A tryptophan stood out among the small alanines, aliphatic side chains and charged residues of a largely helical site on the target, an antitoxin Xre-like helix-turn-helix domain-containing protein from Leisingera sp. All complexes described here were modeled, and all binding outcomes were predicted from them rather than measured.

Target sequence: MTVDEDELRAIMGAVQRLFALWQLTDEQSAVLLGVTEKTWVRFRSGDHDGPIAADIWKRAANLLSIHASLQVLIGKPQCLKWIHRPNSAPMFAGQSALNTMIDGGLPAIERVKEYLQAELAQ

Starting 70-residue minibinder: SEPLEIFKILAKRMENPKEFLENALLIGPALISIYGDDMTEEEREKLKKEFEEYYEENKDKYLEKAKKRQ

This is the structural model for those sequences.
């Protein structure tokens, strides 16, 4: 058993809300989830039929965790803006976290999550 | 509730106990934040309690399951 359509619909509902808060384009959204833009547009329209890559669940969980960490660290509304800001920390090297994740895929999303969780621990 | 259902869906895909605990403590608040704009303060507080109760009732189950995977 690989995918339950109802479960995917529920998760993508949360992801859609998060991506709207982050003001992402459809292209950015698709890349973060590791899907085509056509597939992402189907998800936004409520069509969740068909097979998907297994890592979409991990991508969703990591992105939600990033939001939660930012909310704790810096609060609203700054938590929604942080991913767009150029960041001089070594792992970002002047890029935004958003572009770092777009360029690096799931491994980069995991690194951003871990970076923020380490900041919470201090 | 839909936020709690979403949390449960993600929780069953966690691979180890550290990942589960970290995400359980973070994903719930994230979902409350994302869905909470459509809620009154009383509804948000009730949702927080739902997450806390679910976590307390089930943490040993998930920790035991995750230990078997390691």
């Amino acid at each position: 058993m690989t995918v339950d359509e109802d479960e995917l619909r529920a998760i993508m509902g949360a992801v859609q809300r998060l991506f709207a808060l982050w003001q992402l384009t459809d292209e950015q959204s698709a890349v973060l989830l590791g899907v085509t833009e056509k597939t992402w547009v189907r998800f936004r329209s409520g069509d969740h039929d068909g097979p998907i890559a297994a890592d979409i669940w991990k991508r969703a969980a990591n992105l939600l965790s990033i939001h939660a960490s930012l909310q704790v660290l810096i609060g609203k509304p700054q938590c929604l803006k942080w991913i767009h800001r150029p960041n001089s920390a070594p792992m970002f090297a002047g890029q935004s976290a958003l572009n770092t994740m777009i360029d690096g895929g799931l491994p980069a999303i995991e690194r951003v999550k871990e970076y923020l969780q380490a900041e919470l621990a201090q | 509730s839909e936020p709690l259902e979403i949390f449960k869906i993600l929780a069953k895909r966690m691979e180890n106990p550290k990942e589960f605990l970290e995400n359980a403590l973070l994903i719930g608040p994230a979902l409350i934040s994302i869905y909470g704009d459509d809620m009154t303060e009383e509804e948000r507080e009730k949702l927080k309690k739902e997450f806390e109760e679910y976590y307390e009732e089930n943490k040993d189950k998930y920790l035991e399951k995750a230990k078997k995977r390691q």

At the outset, the binder's first helix lay against target Glu7, Ala10, Ile11, Ala14 and Trp57. Its second helix crossed target Ala61, Leu64 and Ala68 and reached Arg17. Each candidate was made by mutating the current lead, initially the starting binder, and was compared with it.

Once Met14Leu/Pro29Arg was introduced, the predicted interaction strengthened. In the loop after the first helix, Met14 had only grazed target Ala61, whereas Leu14 packed against Ala61 and Lys58. In the second helix, Arg29 lay on target Ala68 and Val72, where proline had merely brushed Gln71. Better packing or removal of a helix-straining proline could have contributed. This candidate became the current lead.

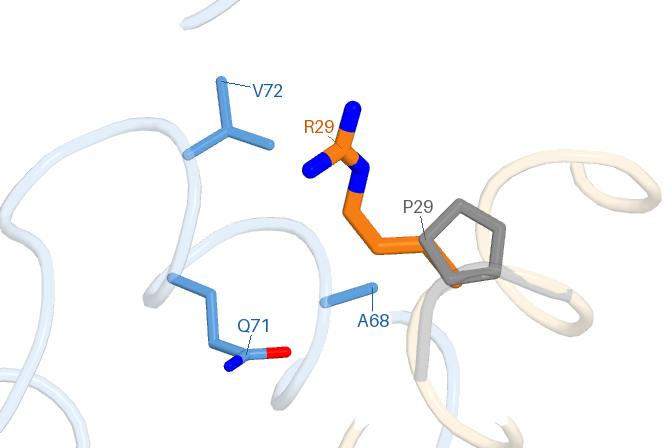
Pro29Arg beside target Ala68, Gln71 and Val72, with the old side chain in gray, the new one in orange and target residues in blue. Only one of the repeated predictions is pictured each time, with dashes for its possible hydrogen bonds; the discussion ignores those that don't recur across predictions.

The binder bearing Ile6Val/Arg13Asn/Asp38Trp underperformed the current lead in predicted binding. The shorter Val6 no longer reached target Ile11. Asn13 reduced a salt bridge with target Glu7 to a hydrogen bond, and Trp38 replaced another, with target Arg17, by packing. Neutral contacts were probably poor substitutes for these charge pairs.

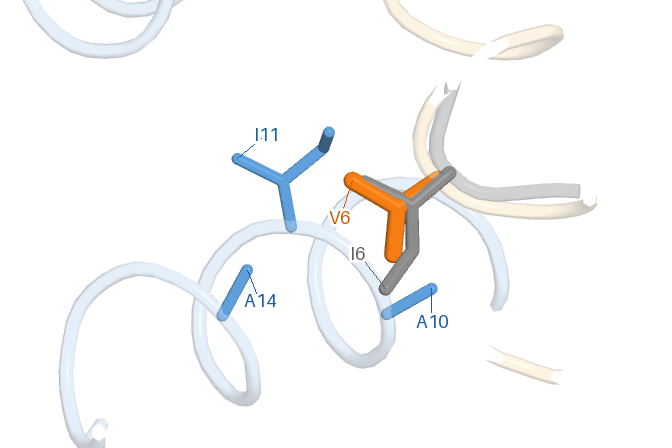
Ile6Val near target Ala10, Ile11 and Ala14.

When Ile9Val/Arg13Glu was put into the binder, predicted affinity fell sharply. Val9 retained contact with target Glu7 and Ile11. Glu13 still touched target Trp57, but the salt bridges from binder positions 12 and 13 to Glu7 both disappeared. Placing an acid near that carboxylate was the likelier cause.

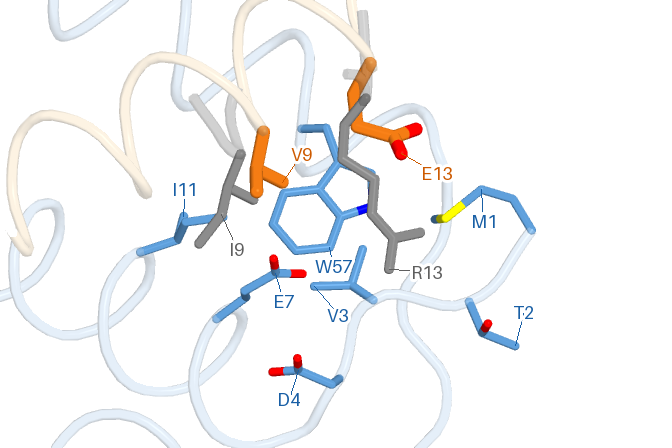
Ile9Val and Arg13Glu near target Glu7, Ile11 and Trp57.

Judged by the predictions, Arg13Tyr/Leu26Phe was a loss for binding. Tyr13 packed on target Trp57 and hydrogen-bonded to Glu7, but could not pair charges with it. Phe26 added target Ser65 to leucine's contacts with Ala68, Gln117 and Leu120. The extra aromatic surface apparently did not offset the lost polar contacts, which included the salt bridge from binder Asp38 to target Arg17.

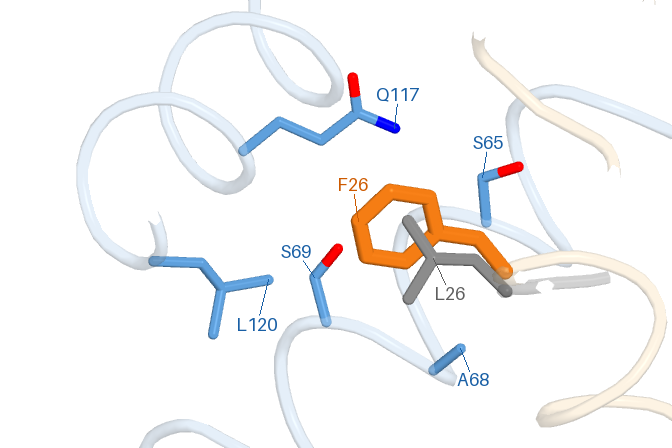
Leu26Phe among target Ser65, Ala68, Gln117 and Leu120.

Arg13Lys/Ile27Ala seemed to diminish predicted affinity greatly. Lys13 preserved both the salt bridge to target Glu7 and the packing on Trp57, while Ala27 lost isoleucine's contact with target Ala61. This pointed toward the truncation in the second helix, although lysine may also have been an imperfect replacement for arginine.

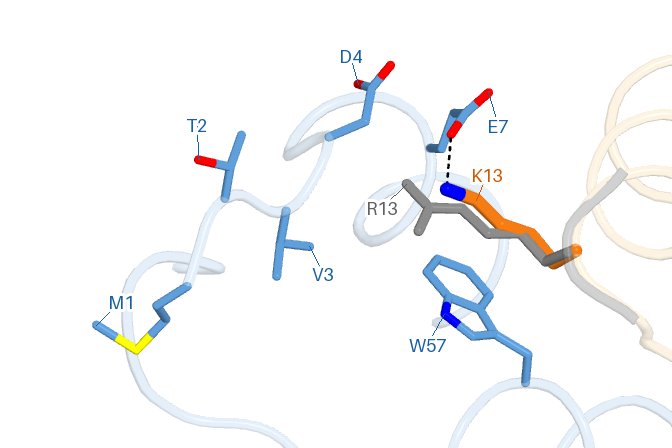
Arg13Lys beside target Glu7 and Trp57.

Modeled binding strength for the Ile27Tyr/Leu31Glu/Ile34Phe variant was far lower than for the current lead. Tyr27 packed on target Ala68 instead of Ala61. Glu31 gave up target Leu64 for a backbone hydrogen bond with Gln71, and Phe34 touched target Arg17 and Leu64 but lost Leu18 and His67. Two rings and a charge plausibly displaced the helix from its nonpolar seat.

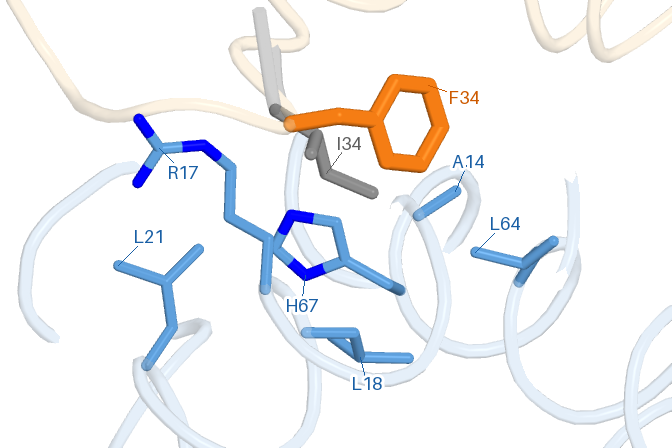
Ile34Phe among target Arg17, Leu18, Leu64 and His67.

With Leu14Ala/Leu26Phe/Ala30Glu in place, the predicted interaction weakened markedly. Ala14 lost target Lys58 and Ala61, and Phe26 exchanged target Ala68 for Ser65. Glu30, replacing an alanine set against target Leu64, formed hydrogen bonds to His67, Gln71 and the Ala68 backbone. However, binder Leu31 and Ser33 lost their respective contacts with Leu64 and His67, suggesting that the larger side chain crowded its neighbors.

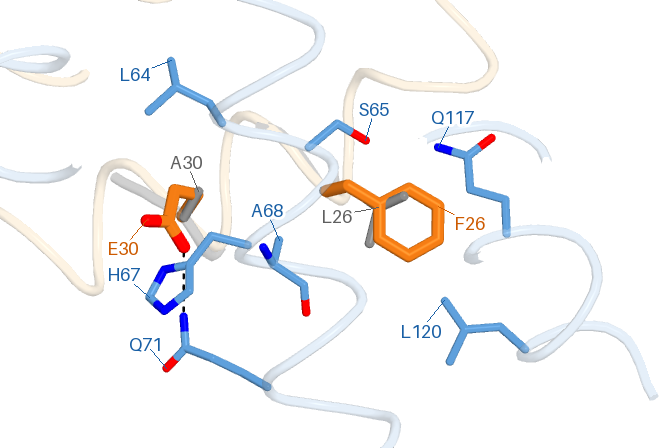
Leu26Phe and Ala30Glu near target Leu64, His67, Ala68 and Gln117.

The binder carrying Leu10Val/Arg13Val fell far short of the current lead in the predictions. Val10 kept target Ala61 but lost Ile11, and Val13 kept target Trp57 but lost Glu7. Shortening both residues probably loosened the first helix, particularly as valine has a modest helical propensity.

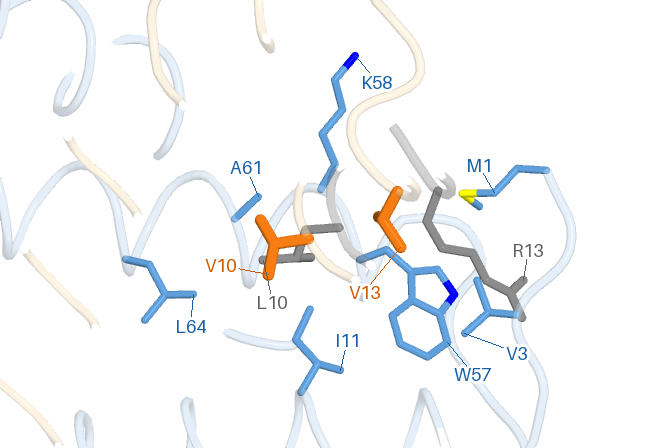
Leu10Val and Arg13Val near target Ile11, Trp57 and Ala61.

On introduction of Arg13Val/Glu19Asp, computed affinity dropped steeply. Asp19 escaped the like-charge approach that Glu19 had made to target Glu110, and only skimmed Lys58. Any relief was apparently outweighed, since Val13 again lacked the salt bridge to target Glu7 and binder Leu14 lost its packing on Lys58 and Ala61.

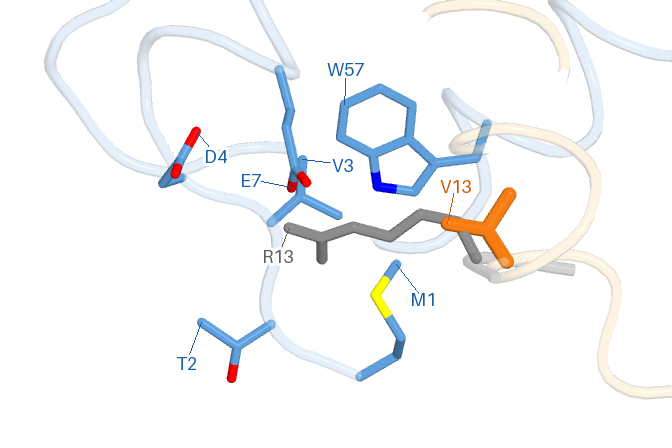
Arg13Val beside target Glu7 and Trp57.

In the models, Tyr35Phe/Asp38Glu represented a gain for binding. At the end of the second helix, Phe35 stayed on target Arg17 but gave up tyrosine's packing and backbone hydrogen bond with Ala14. In the following loop, Glu38 maintained the salt bridge to Arg17, which binder Glu2 now also engaged. Better charge pairing was a possible explanation, though neither mutation was tested alone. Both were carried forward in the new lead.

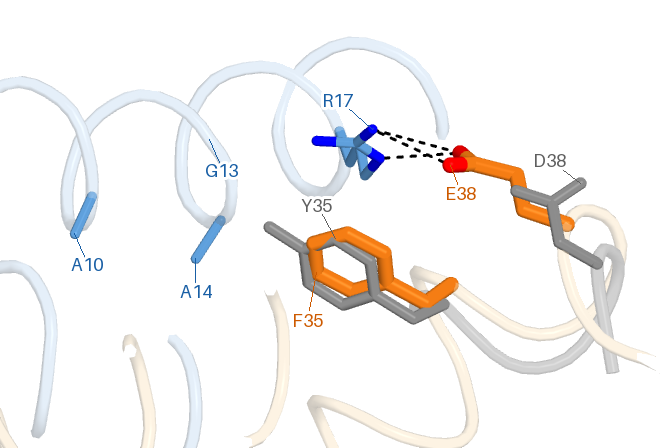
Tyr35Phe and Asp38Glu near target Ala14 and Arg17.

Ile34Val/Arg69Gln appeared to leave predicted affinity essentially intact. Val34 reproduced isoleucine's packing on target Ala14, Arg17, Leu18 and Leu21, suggesting that the extra methyl group was dispensable. Position 69, in the binder's third helix, made no stable target contact in either form. The current lead was retained.

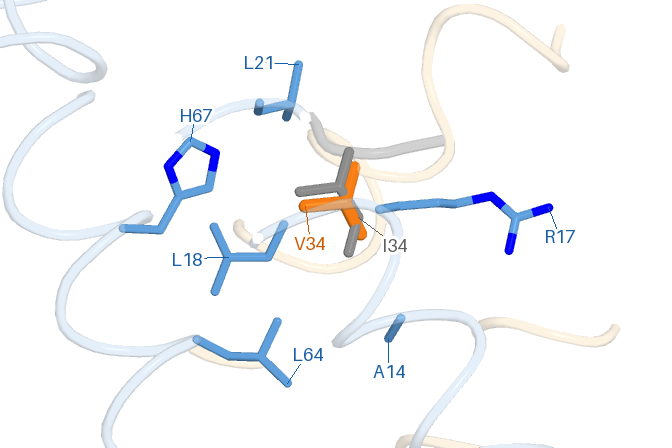
Ile34Val among target Ala14, Arg17, Leu18 and Leu21.

Predicted binding strength for the Glu2Asp/Leu10Met variant was below that of the current lead. The shorter Asp2 lost the salt bridge to target Arg17, while Met10 moved from target Ile11 to Ala60, Ala61 and Leu64. Since the preceding candidate had shed the same salt bridge without penalty, the departure from Ile11 was the stronger suspect.

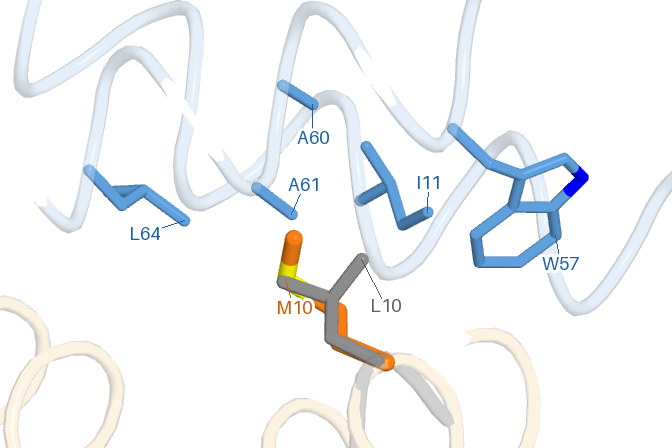
Leu10Met near target Ile11, Ala60, Ala61 and Leu64.

After Leu14Thr/Ile34Val was introduced, the modeled interaction weakened. Val34 again kept its target partners. Position 14 had no stable contact before or after, but nearby binder Ile27 lost target Ala61. Because Val34 had been tolerated earlier, the polar threonine was more likely responsible, perhaps by altering the loop between the helices.

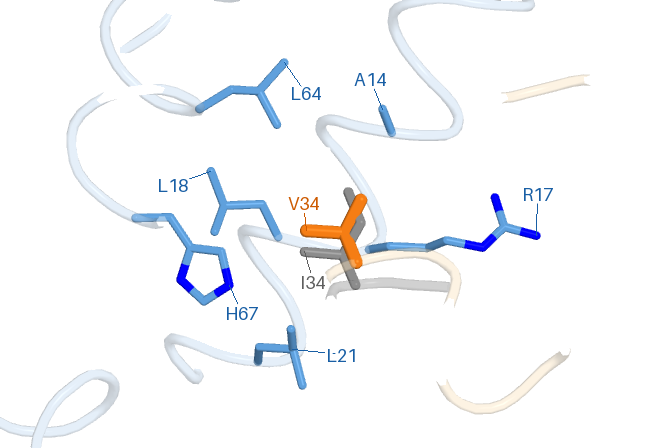
Ile34Val near target Ala14, Arg17, Leu18 and Leu21.

The binder with Glu22Lys/Met39Phe/Arg44Lys was predicted to underperform the current lead. Position 22 made only glancing contact with target Gln117 regardless of charge, and positions 39 and 44 had no stable target partner. Binder Glu2 and Ile34 lost target Arg17, but no direct contact of the mutated residues explained the result.

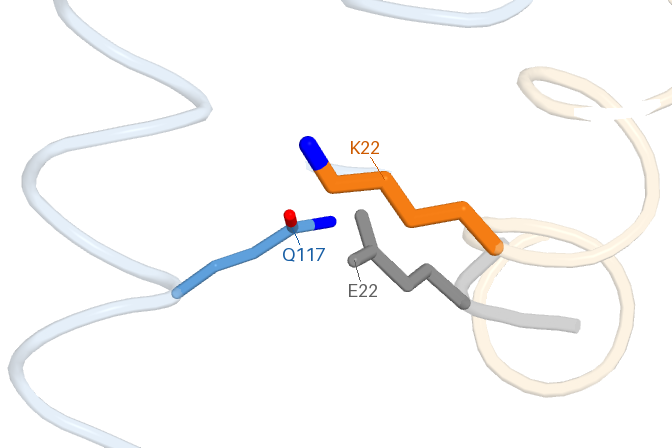
Glu22Lys beside target Gln117.

When Phe7Leu/Ile34Val/Gly36Ser was placed in the binder, predicted affinity rose. Val34 packed on target Ala14, Arg17 and Leu18 but no longer on Leu21, while positions 7 and 36 lacked stable target contacts before and after. Elsewhere, binder Ile6, Leu10 and Leu14 regained target Ile11, Ala61 and Lys58, respectively. The benefit may therefore have been indirect, arising from how the helices sat together. This candidate became the current lead.

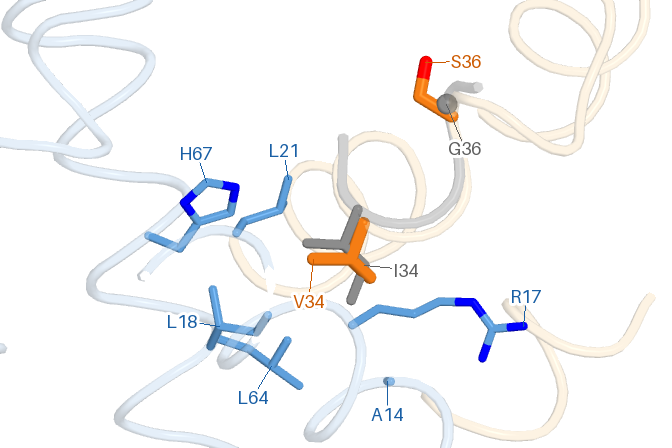
Ile34Val and Gly36Ser, shown with target Ala14, Arg17, Leu18 and Leu21.

By the predictions, Leu4Met/Arg69Gln was of little consequence for binding. Neither position, in the first and third helices respectively, engaged the target steadily before or after mutation, and the interface was preserved. The pair was not carried forward.

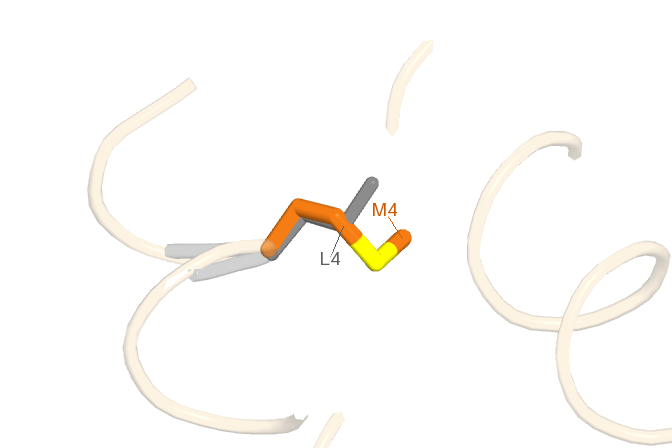
Leu4Met, with no target residue close enough to be drawn.

Leu10Phe/Arg13Tyr appeared to reduce computed affinity. Phe10 kept target Ile11 and Ala61 and reached Ala60 and Leu64, but lost Trp57. Binder Leu31 lost Leu64, as though the ring competed for that surface. Tyr13 once more offered target Glu7 a hydrogen bond in place of a salt bridge.

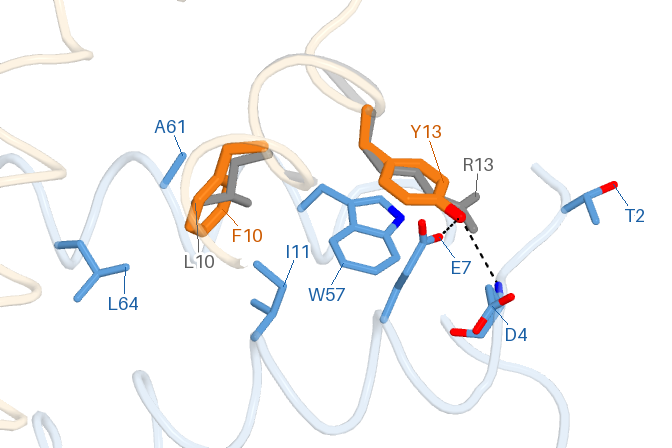
Leu10Phe and Arg13Tyr near target Glu7, Ile11, Trp57 and Leu64.

Predicted binding for the Leu26Lys/Ile27Phe/Leu31Ile variant lay far below that of the current lead. Lys26 hydrogen-bonded to target Ser69 but left Gln117 and Leu120. Phe27 spread from target Ala61 onto Ser65, and Ile31 lost target Leu64. Binder Arg29 also came away from Ala68 and Val72, suggesting that this helical face depended on side-chain shape as well as hydrophobicity.

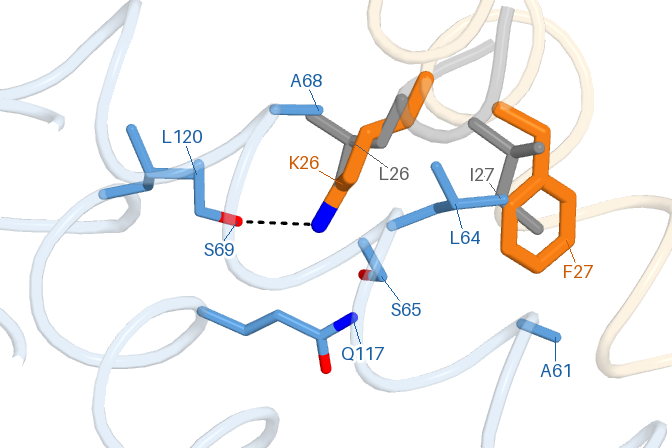
Leu26Lys and Ile27Phe near target Ala61, Ser65, Ser69, Gln117 and Leu120.

Once Leu14Thr/Met39Phe/Glu53Lys was introduced, the predicted interaction weakened substantially. Thr14 lost leucine's packing on target Lys58 and Ala61, and binder Ile27 again lost Ala61. Positions 39 and 53 had no stable target contacts in either form, so threonine was the most direct explanation, although effects on the binder's fold could not be excluded.

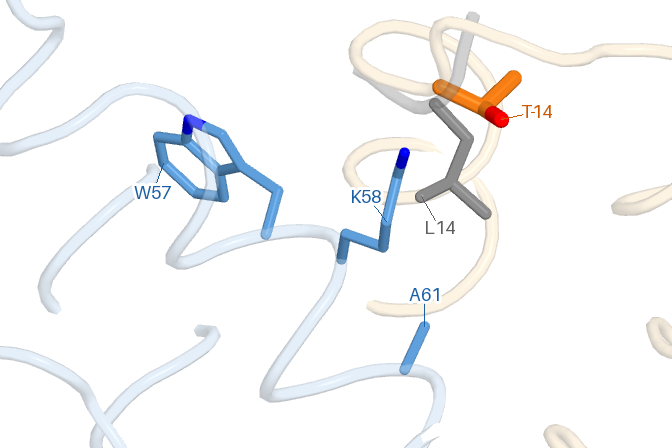
Leu14Thr beside target Trp57, Lys58 and Ala61.

The best design overall carried Phe7Leu/Met14Leu/Pro29Arg/Ile34Val/Tyr35Phe/Gly36Ser/Asp38Glu. It was predicted to bind far better than the starting binder, with a confidently modeled interface.

Final sequence: SEPLEILKILAKRLENPKEFLENALLIGRALISVFSDEMTEEEREKLKKEFEEYYEENKDKYLEKAKKRQ

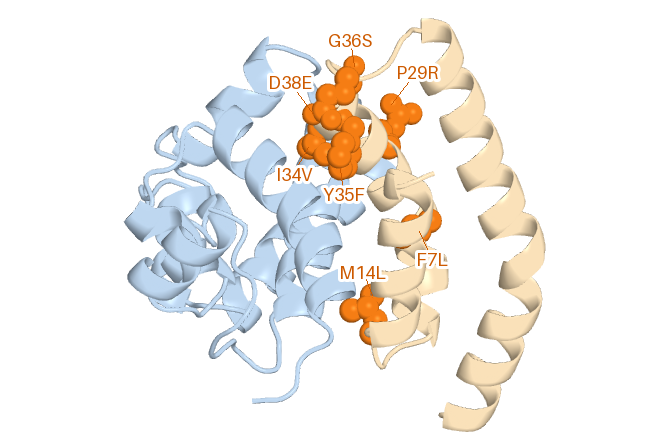
The final complex, with the target in pale blue, the binder in pale orange and side chains that differ from the start as orange spheres.

Taken together, the predictions favored an aliphatic binding face flanked by complementary charges, with the caveat that mutations were always tested in groups. On the first helix, binder Ile6, Ile9 and Leu10 covered target Ile11, while Lys12 and Arg13 paired with target Glu7. Every candidate that replaced Arg13, which also lay on target Trp57, fared worse. Leucine suited loop position 14, beside target Lys58 and Ala61.

Along the second helix, the models favored Leu26 against target Ala68, Gln117 and Leu120, Ile27 against Ala61, and a small Ala30 with Leu31 against Leu64. Binder Arg29 covered target Ala68 and Val72, while Asn23 hydrogen-bonded to target Gln117 and Ser33 to His67 and Gln71. Target Arg17 was best served by valine or isoleucine at binder position 34, phenylalanine at 35 and an acid at 38. The predictions argued against shortening positions 10, 14 or 27, placing aromatic rings at 10, 26, 27 or 34, adding charges at 26, 30 or 31, and trading the salt bridges at 13 and 38 for neutral contacts.